# Substitutions in an antibody Fv designed against a Macrococcus glutaredoxin

The target was a glutaredoxin family protein from Macrococcus, or possibly one domain of it. Its site comprised helical surfaces and the loops beside them. All effects on binding reported here, like the structures behind them, were computed rather than measured.

Target sequence: MTNKLPILFTTKSCTQCQALKAQLALNNIEVEIVDAEEHPIKAAEYEVGFKVPHLVAENGDRFIGGGEGMRYISEKLGGKR

Starting Fv: VH: QVQLVQSGAEVKKPGSSVKVSCKASGGTYDYYTISWVRQAPGQGLEWMGWIFPAFDLTNYAQKFQGRVIITADESSNTAYMELNSLKSEDTAVYYCAKQDFYKESYYDDDDFYGELIWGQGTMVTVSS VL: DIVLTQTPLSLPVSLGDQASISCRSSQSLLSEDGLTFLHWYLQKPGQSPKLLIYKVSNRASGVPDRFSGSGSGTDFTLKISRVEAEDLGVYFCSQDLLLPPVTFGAGTKLELK

Predicted structure:
Amino acid sequence: MTNKLPILFTTKSCTQCQALKAQLALNNIEVEIVDAEEHPIKAAEYEVGFKVPHLVAENGDRFIGGGEGMRYISEKLGGKR
Amino acid sequence: QVQLVQSGAEVKKPGSSVKVSCKASGGTYDYYTISWVRQAPGQGLEWMGWIFPAFDLTNYAQKFQGRVIITADESSNTAYMELNSLKSEDTAVYYCAKQDFYKESYYDDDDFYGELIWGQGTMVTVSS
Amino acid sequence: DIVLTQTPLSLPVSLGDQASISCRSSQSLLSEDGLTFLHWYLQKPGQSPKLLIYKVSNRASGVPDRFSGSGSGTDFTLKISRVEAEDLGVYFCSQDLLLPPVTFGAGTKLELK
């Protein structure tokens, strides 16, 4: 799987987004980061709905919120609940 | 309203282990962390590590790597911190602290992780 | 790790005094997105720490307006306009810019002269 990154939509004021970015970096998970306020058309295309953090995985699955972002990380690392 | 209740004080000999429990009551949130922070007598706060119970994800401060094990039992809403190979320097009050991860924020919201909710502390004394 | 240096370590006061506590960070606590991740806690004698100020200047729920926080970048200040008996204890600054390692200052003990 070499041709698509997950996309993380963020805003400047989003504390949960900063937490999720830190966790992604610590686990060496590469994502494309898009500021949803600076890129409203792209946010609309992905149906972000003014909610952040909003992660769209490589397969199109959506992870909305800081807790769901952590679920993405757990699944990426092969973790199960 | 969330309350964290920790297990009682312990007196341990050097070289032994201690396991402190932290039971959450009143909360129902799926997405939260439990951190463990200690405070030696007359000293500051020292973060030891955390667990995200929903995903069994842990992270440990480098100082404690290899000596600390943090676990959680979601069925009883209880987290545990086990510290091995105890030394006199490990004498401290050990706190658990809970922080909710919010599910999402709208662009205009003043979001925060949520306040750390602290347990009452557990005194662990390591002496011969 | 980010080091937080508090001054003074001990602050003797009389009730009614203004108090000022400094916290200096070894590196900027300003995120790429413009947020500043510095917080203040109060630990009263025999109690666990309680959040007082978050993100530099925001008072936590129930915290009186005699408490104020200020600063930017690496230099931060907590002020108490009129010290009351219930304000005595140890004040810690903390940062969580680089999670998971949260770090704390050594503490400032606010005590009666």

Numbering is sequential along each chain. H: and L: mark the binder's heavy and light chains, and target residues have no prefix.

In the starting model, CDR-H3 lay along the loops bearing C14, F50 and V52, CDR-H2 covered the helix around M70, and the light chain met the helix around Q18. Each mutant was made from the parent, the best design up to that point, and replaced it only if predicted to bind better.

## H:F55W, H:F101I, H:Y106F and H:D109G

H:F55 rested on M70, R71 and S74, H:F101 on A19, G66 and M70, and H:Y106 on F50 and K51, while H:D109 grazed S13. Predicted binding deteriorated relative to the starting design. No reliable pose emerged, so the loss could not be traced, although reshaping several packed aromatics may have spoiled the fit.

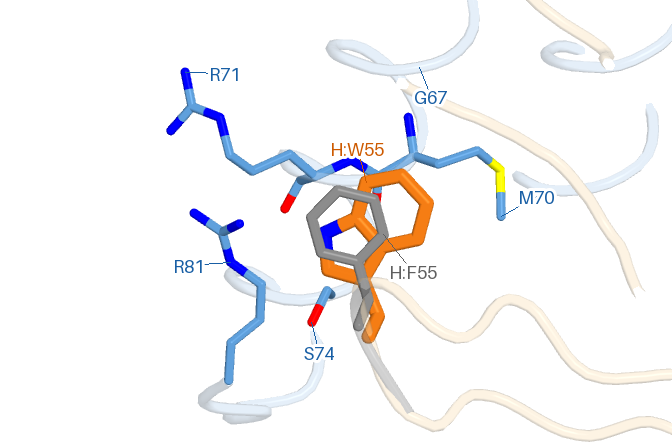
H:F55W overlaid on the parent's pose near M70, R71 and S74, with the old side chain gray, the new one orange and target residues blue. Each close-up shows one of several predicted models, with close polar atoms joined by dashes; a bond that most other predictions lack is treated as absent in the text.

## H:F55Q, H:E104Y, L:S31T and L:L98G

H:F55 lay on the M70 helix and H:E104 against K51; L:S31 brushed Q18, and L:L98 had no stable contact. These substitutions yielded a tighter predicted binder, which became the parent.

The pose shifted. H:Q55 packed against G67 and E68 and hydrogen-bonded to R71, H:Y104 reached I64 as well as K51, L:T31 settled on Q18, and L:G98 skimmed T15. H:L57 gained M70 and R71, while H:W50 left Q23. A polar amide plausibly suited the charged helix face, and a ring the nonpolar I64, but no substitution could be credited individually.

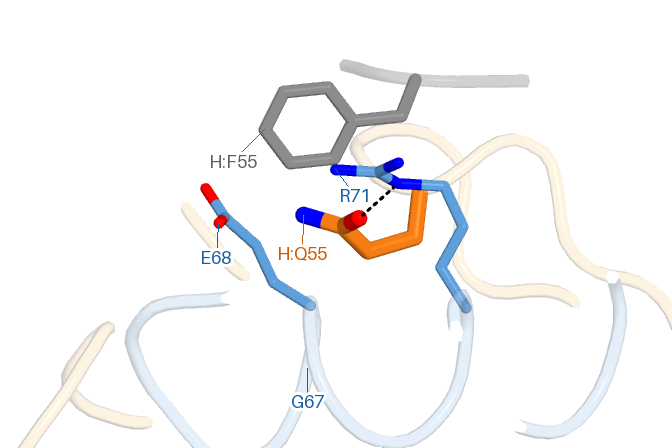
H:F55Q near G67, E68 and R71, with the old binder overlaid on the new pose.

## H:Y104D

H:Y104 packed against K51 and I64. Once aspartate replaced it, the predicted interaction was undermined, and no dependable pose was found. A short carboxylate probably could not cover isoleucine and the aliphatic stem of lysine, despite the latter's opposite charge.

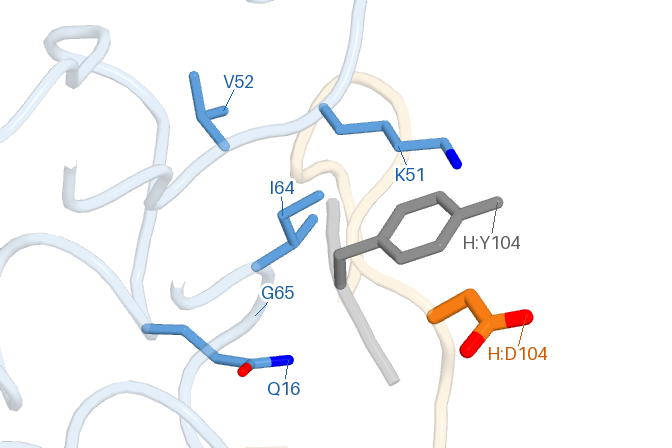
H:Y104D near K51, V52 and I64.

## L:P100L

L:P100, in CDR-L3, only grazed M70. Leucine left predicted binding essentially where it was, and the parent was retained. L:L100 packed on Q23 and the L:L99 backbone hydrogen-bonded to that residue, but H:L57 lost R71. Gains and losses may have cancelled.

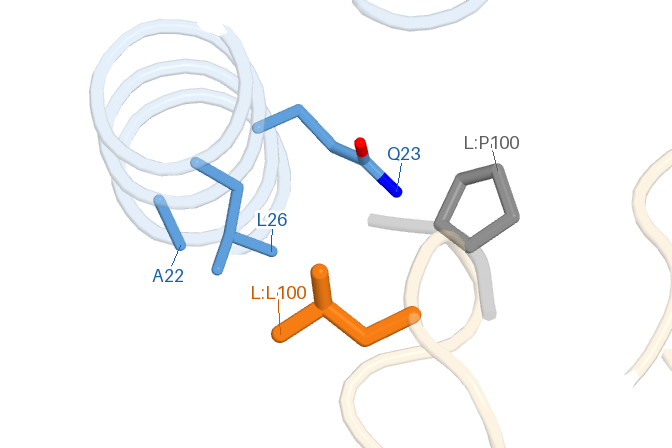
L:P100L near A22, Q23 and L26, with the old binder overlaid on the new pose.

## H:Y104F and H:D108H

H:Y104 covered K51 and I64, whereas H:D108 scarcely reached S13. Predicted binding held steady against the parent, and neither change was kept. H:F104 preserved the same packing, suggesting that the ring mattered more than the hydroxyl. H:H108 hydrogen-bonded to E37 without evident benefit.

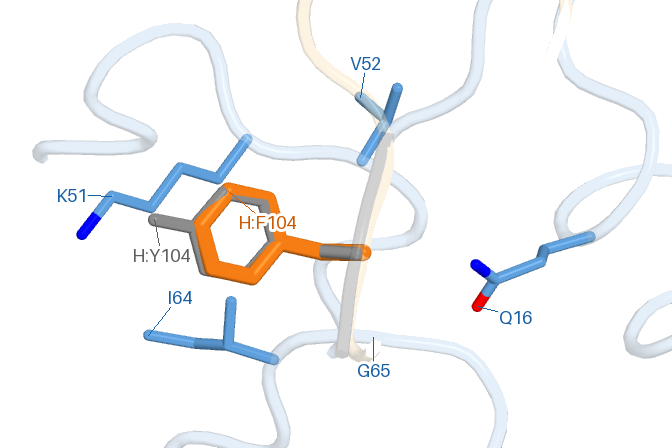
H:Y104F near K51, V52 and I64.

## H:S105P, H:Y106R, L:D96N and L:L99V

H:S105 formed a backbone hydrogen bond with V52, H:Y106 lay on F50, and L:L99 on A19 and M70; L:D96 had no lasting contact. The mutant was a far looser predicted binder, without a credible pose. Proline lacks an amide hydrogen and restricts the backbone, so it may have disrupted the pairing with V52, although the other changes could have contributed.

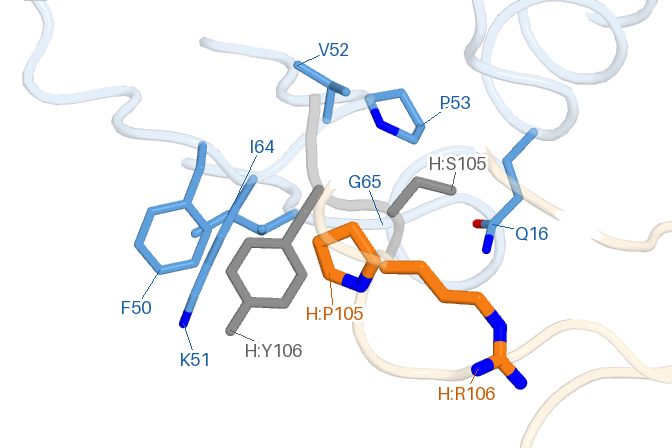
H:S105P and H:Y106R near F50, K51 and V52.

## H:S105N and L:L29V

H:S105 paired with the V52 backbone, and L:L29 made no steady contact. With both substituted, the modelled interaction was strengthened, and this mutant became the parent. H:N105 kept the backbone bond and L:V29 stayed off the target, so the contacts did not explain the gain.

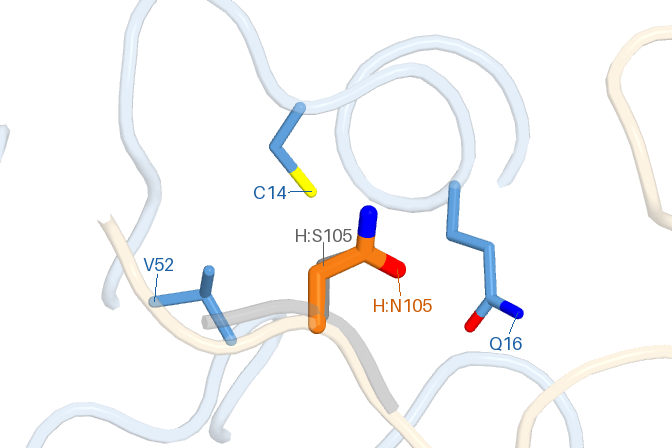
H:S105N near C14, Q16 and V52.

## H:L57F, H:N105D, H:Y107H and L:E32G

H:L57 packed on M70 and R71, H:N105 paired with V52, and L:E32 brushed Q18. H:Y107 sat among T11, A36, E37, F50 and V52, its backbone bonded to that of F50. The set pushed predicted binding sharply downward and left no trustworthy pose. A smaller, more polar ring at H:107 may have filled that pocket poorly, but this was not tested alone.

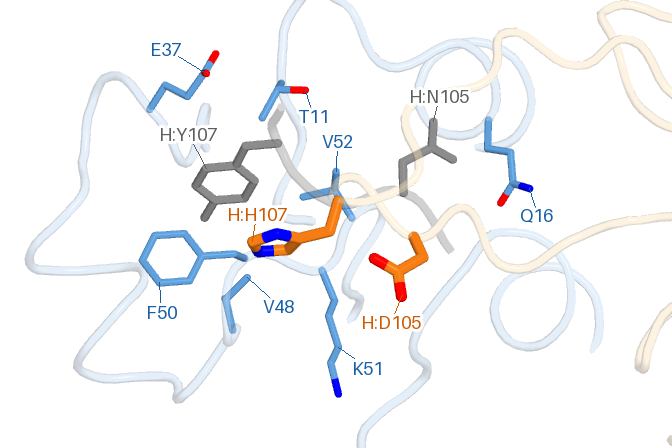
H:Y107H and H:N105D overlaid on the parent's pose near Q16, E37, F50 and V52.

## H:Y31F and H:K103R

H:Y31 lightly touched G67 and E68, and H:K103 skimmed Q16, I64, G65 and G66. Predicted binding fell below the parent's. H:F31 lost steady contact, H:R103 gained nothing, and L:L97 came away from A19. The tyrosine hydroxyl may have helped beside E68, although these contacts were too faint to establish a cause.

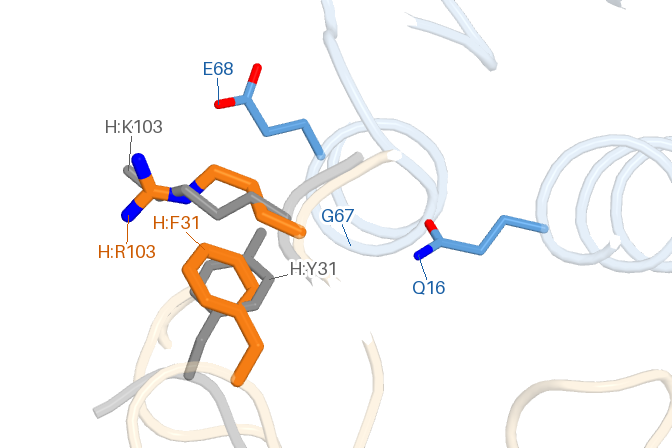
H:K103R and H:Y31F near Q16, G67 and E68.

## H:T58W, H:N59E, H:Y102R and L:L97S

H:T58 and H:N59 had no stable contacts, the H:Y102 backbone hydrogen-bonded to Q16, and L:L97 packed on A19. These changes produced a much weaker predicted binder, for which no reliable pose was obtained. Lost nonpolar cover over A19 was one possible cause, and altered loop conformations another.

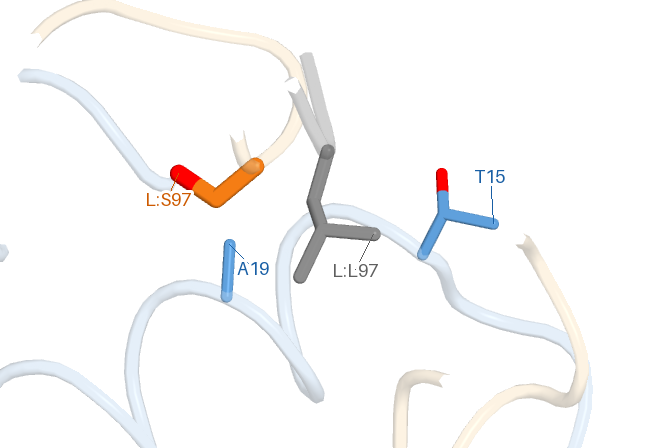
L:L97S overlaid on the parent's pose near T15 and A19.

## H:Q55F, H:N105S, H:Y107R and L:P101R

H:Q55 met G67 and E68 and bonded to R71, H:N105 paired with V52, H:Y107 filled its pocket beside F50, and L:P101 grazed Q23. After substitution, the predicted interaction was severely undermined and the pose uncertain. The first two changes restored starting residues, making the arginines the stronger suspects. A flexible cation at H:107 probably suited the largely nonpolar pocket poorly, despite nearby E37.

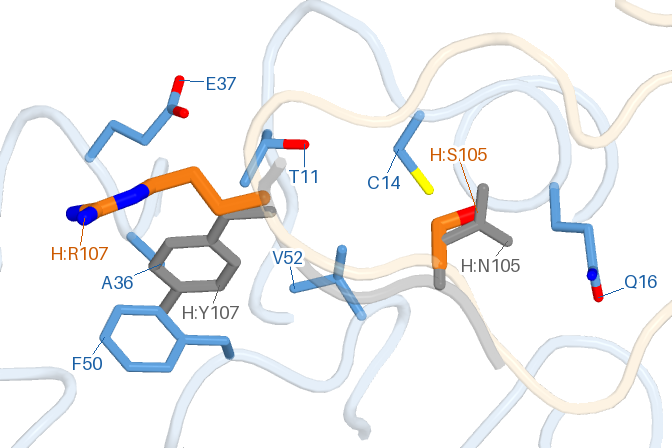
H:Y107R and H:N105S near T11, E37, F50 and V52.

## H:Y106F, H:Y107F, L:T31V and L:L97A

H:Y106 lay on F50, H:Y107 in the adjoining pocket, L:T31 on Q18 and L:L97 on A19. Together the substitutions lowered predicted binding. H:F106 and L:V31 kept their contacts, and H:F107 stayed in place but exchanged E37 for V48. L:A97 merely brushed A19 and A22, and H:L57 lost R71. The missing hydroxyl at H:107 or the shortened leucine might have been responsible, outweighing a salt bridge gained between L:D33 and K21.

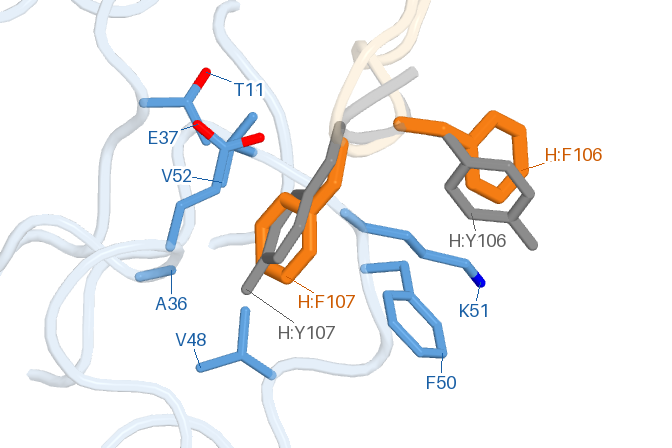
H:Y107F and H:Y106F near E37, V48, F50 and K51.

## L:L97I

L:L97 rested on A19. With isoleucine there, predicted binding deteriorated. The side chain packed on A22 and Q23 instead, and L:L99 lost G66, although L:T31 and L:D33 gained hydrogen bonds to Q18. Since this change stood alone, it suggested that leucine's particular shape fitted over the small alanine, and that hydrophobicity was not enough.

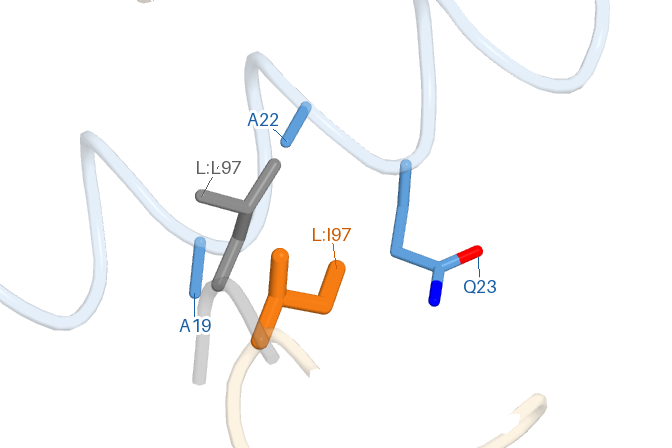
L:L97I near A19, A22 and Q23, with the old binder overlaid on the new pose.

## H:W50F, H:L57F, H:Y107W and H:D111N

H:W50 grazed M70, H:L57 packed on M70 and R71, H:Y107 occupied its pocket, and H:D111 hydrogen-bonded to T15. The result was a far looser predicted binder. Both new phenylalanines packed on M70, with H:F57 trading R71 for S74, and H:W107 retained the tyrosine's contacts. H:N111, however, lost hold of the target. T15 lies at the start of a helix, where exposed backbone amides favor a carboxylate, so removing the charge was a plausible cause.

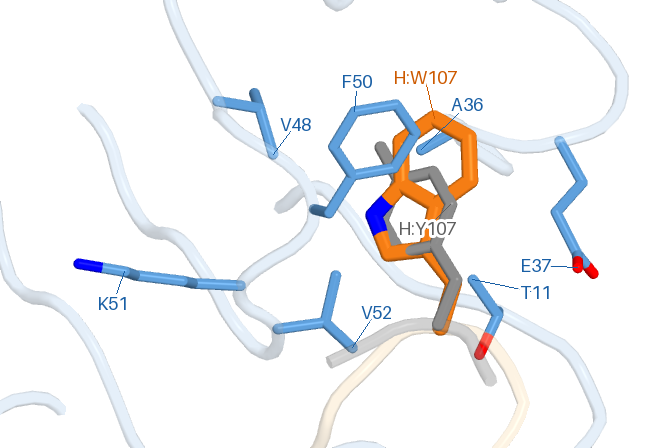
H:Y107W near T11, A36, E37, F50 and V52.

## H:Y106S

H:Y106 packed against F50. When serine took its place, the predicted interaction was preserved at about the parent's level, and the change was not kept. H:S106 only skimmed F50 and V52, but H:N105 gained hydrogen bonds to the backbone of T15 and Q16. The ring thus seemed dispensable, perhaps because its neighbor compensated.

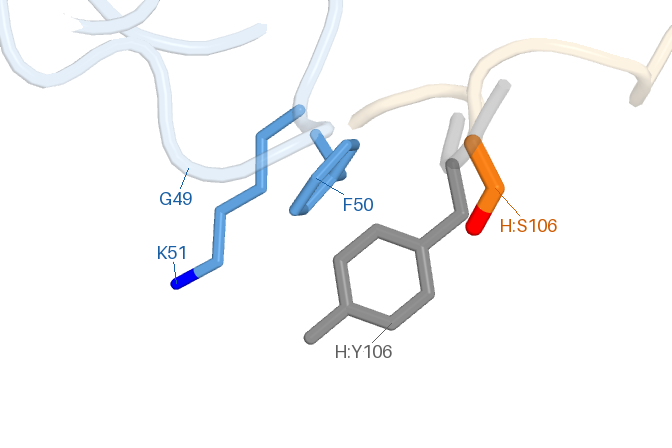
H:Y106S near G49, F50 and K51.

## H:Y102W and H:Y107P

The H:Y102 backbone bonded to Q16, while H:Y107 filled its pocket and paired with F50. These substitutions drove predicted binding downward. H:W102 kept its bond. H:P107 still touched F50 and formed a backbone bond to S13, but lost the F50 pairing and the rest of the pocket, and H:Y104 left I64. Proline, with neither an aromatic ring nor an amide hydrogen, was the likelier cause.

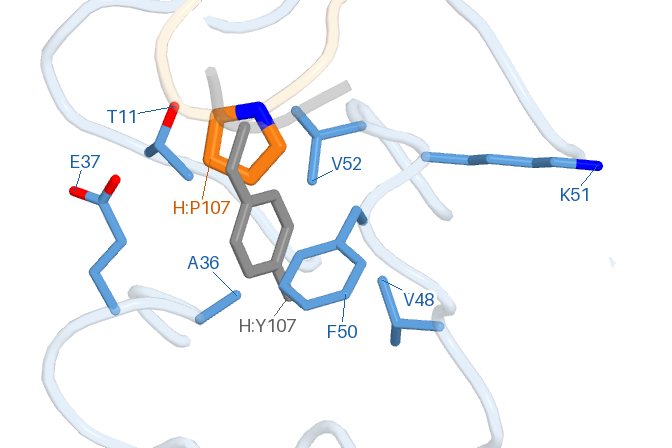
H:Y107P near T11, A36, E37, F50 and V52.

## H:T58I and H:D111L

H:T58 had no steady contact, and H:D111 hydrogen-bonded to T15. Predicted binding deteriorated greatly. H:I58 just reached K80, and H:L111 brushed T15 without bonding; H:Y104 also lost I64, and L:F37 lost T15. As with asparagine, a large decline accompanied removal of the carboxylate, supporting a role for it, though neither mutant isolated the change.

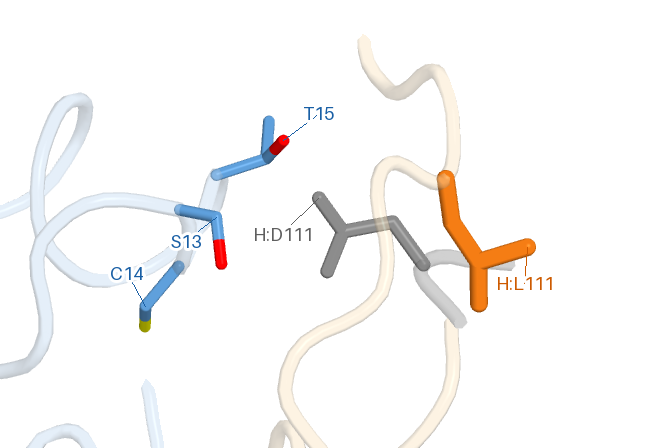
H:D111L near S13, C14 and T15.

## H:W50N

H:W50 made only glancing contact with M70. Asparagine yielded a far tighter predicted binder, which became the parent. H:N50 itself had no stable contact, but the pose shifted: H:Y31 packed on G66 and M70, H:F52 moved from G67 to M70, and H:Q55 gave up E68 and its hydrogen bond to R71. The bulky indole had probably kept the surrounding loops from seating well on this helix.

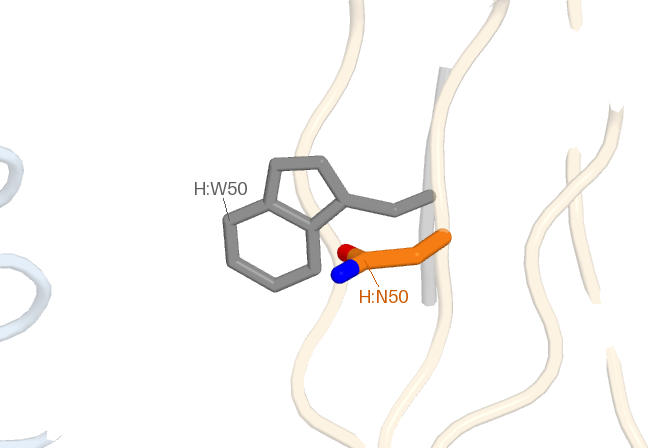
H:W50N, with the old binder overlaid on the new pose and no target residue close enough to be drawn.

## The resulting design and what the predictions favor

The best design carried H:W50N, H:F55Q, H:E104Y, H:S105N, L:L29V, L:S31T and L:L98G. It was predicted to bind far better than the starting Fv, and its interface was modelled with confidence.

Final Fv: VH: QVQLVQSGAEVKKPGSSVKVSCKASGGTYDYYTISWVRQAPGQGLEWMGNIFPAQDLTNYAQKFQGRVIITADESSNTAYMELNSLKSEDTAVYYCAKQDFYKYNYYDDDDFYGELIWGQGTMVTVSS VL: DIVLTQTPLSLPVSLGDQASISCRSSQSVLTEDGLTFLHWYLQKPGQSPKLLIYKVSNRASGVPDRFSGSGSGTDFTLKISRVEAEDLGVYFCSQDLGLPPVTFGAGTKLELK

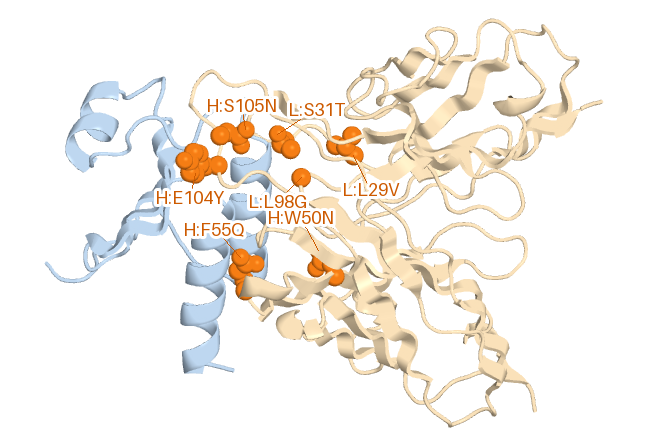
The final complex, with the target pale blue, the binder pale orange and the side chains that differ from the start as orange spheres.

CDR-H3 carried much of this interface, with backbone bonds from H:K103 to G66, H:N105 to V52 and H:Y107 to F50. The predictions favored an aromatic ring at H:104 against K51, asparagine at H:105 beside C14 and Q16, tyrosine in the H:107 pocket, and aspartate at H:111 against T15. Support for the last three came from combined substitutions. H:106 tolerated a much smaller residue.

Around M70, the favored arrangement was nonpolar packing from H:Y31, H:F52 and H:L57, edged by hydrogen bonds from H:Q55 to the G67 backbone and H:N59 to Q23, with a smaller, polar residue at H:50. In the light chain, L:D33 formed salt bridges with K12 and K21, L:L35 and L:F37 covered Q18, and L:L99 lay on A19. Leucine was preferred at L:97, although it was not among the final model's main contacts.

The predictions argued against tryptophan at H:50, aspartate at H:104 and isoleucine at L:97, each shown by a single substitution. Less directly, they disfavored proline where CDR-H3 paired with the target's backbone, replacement of H:Y107, and loss of the carboxylate at H:111.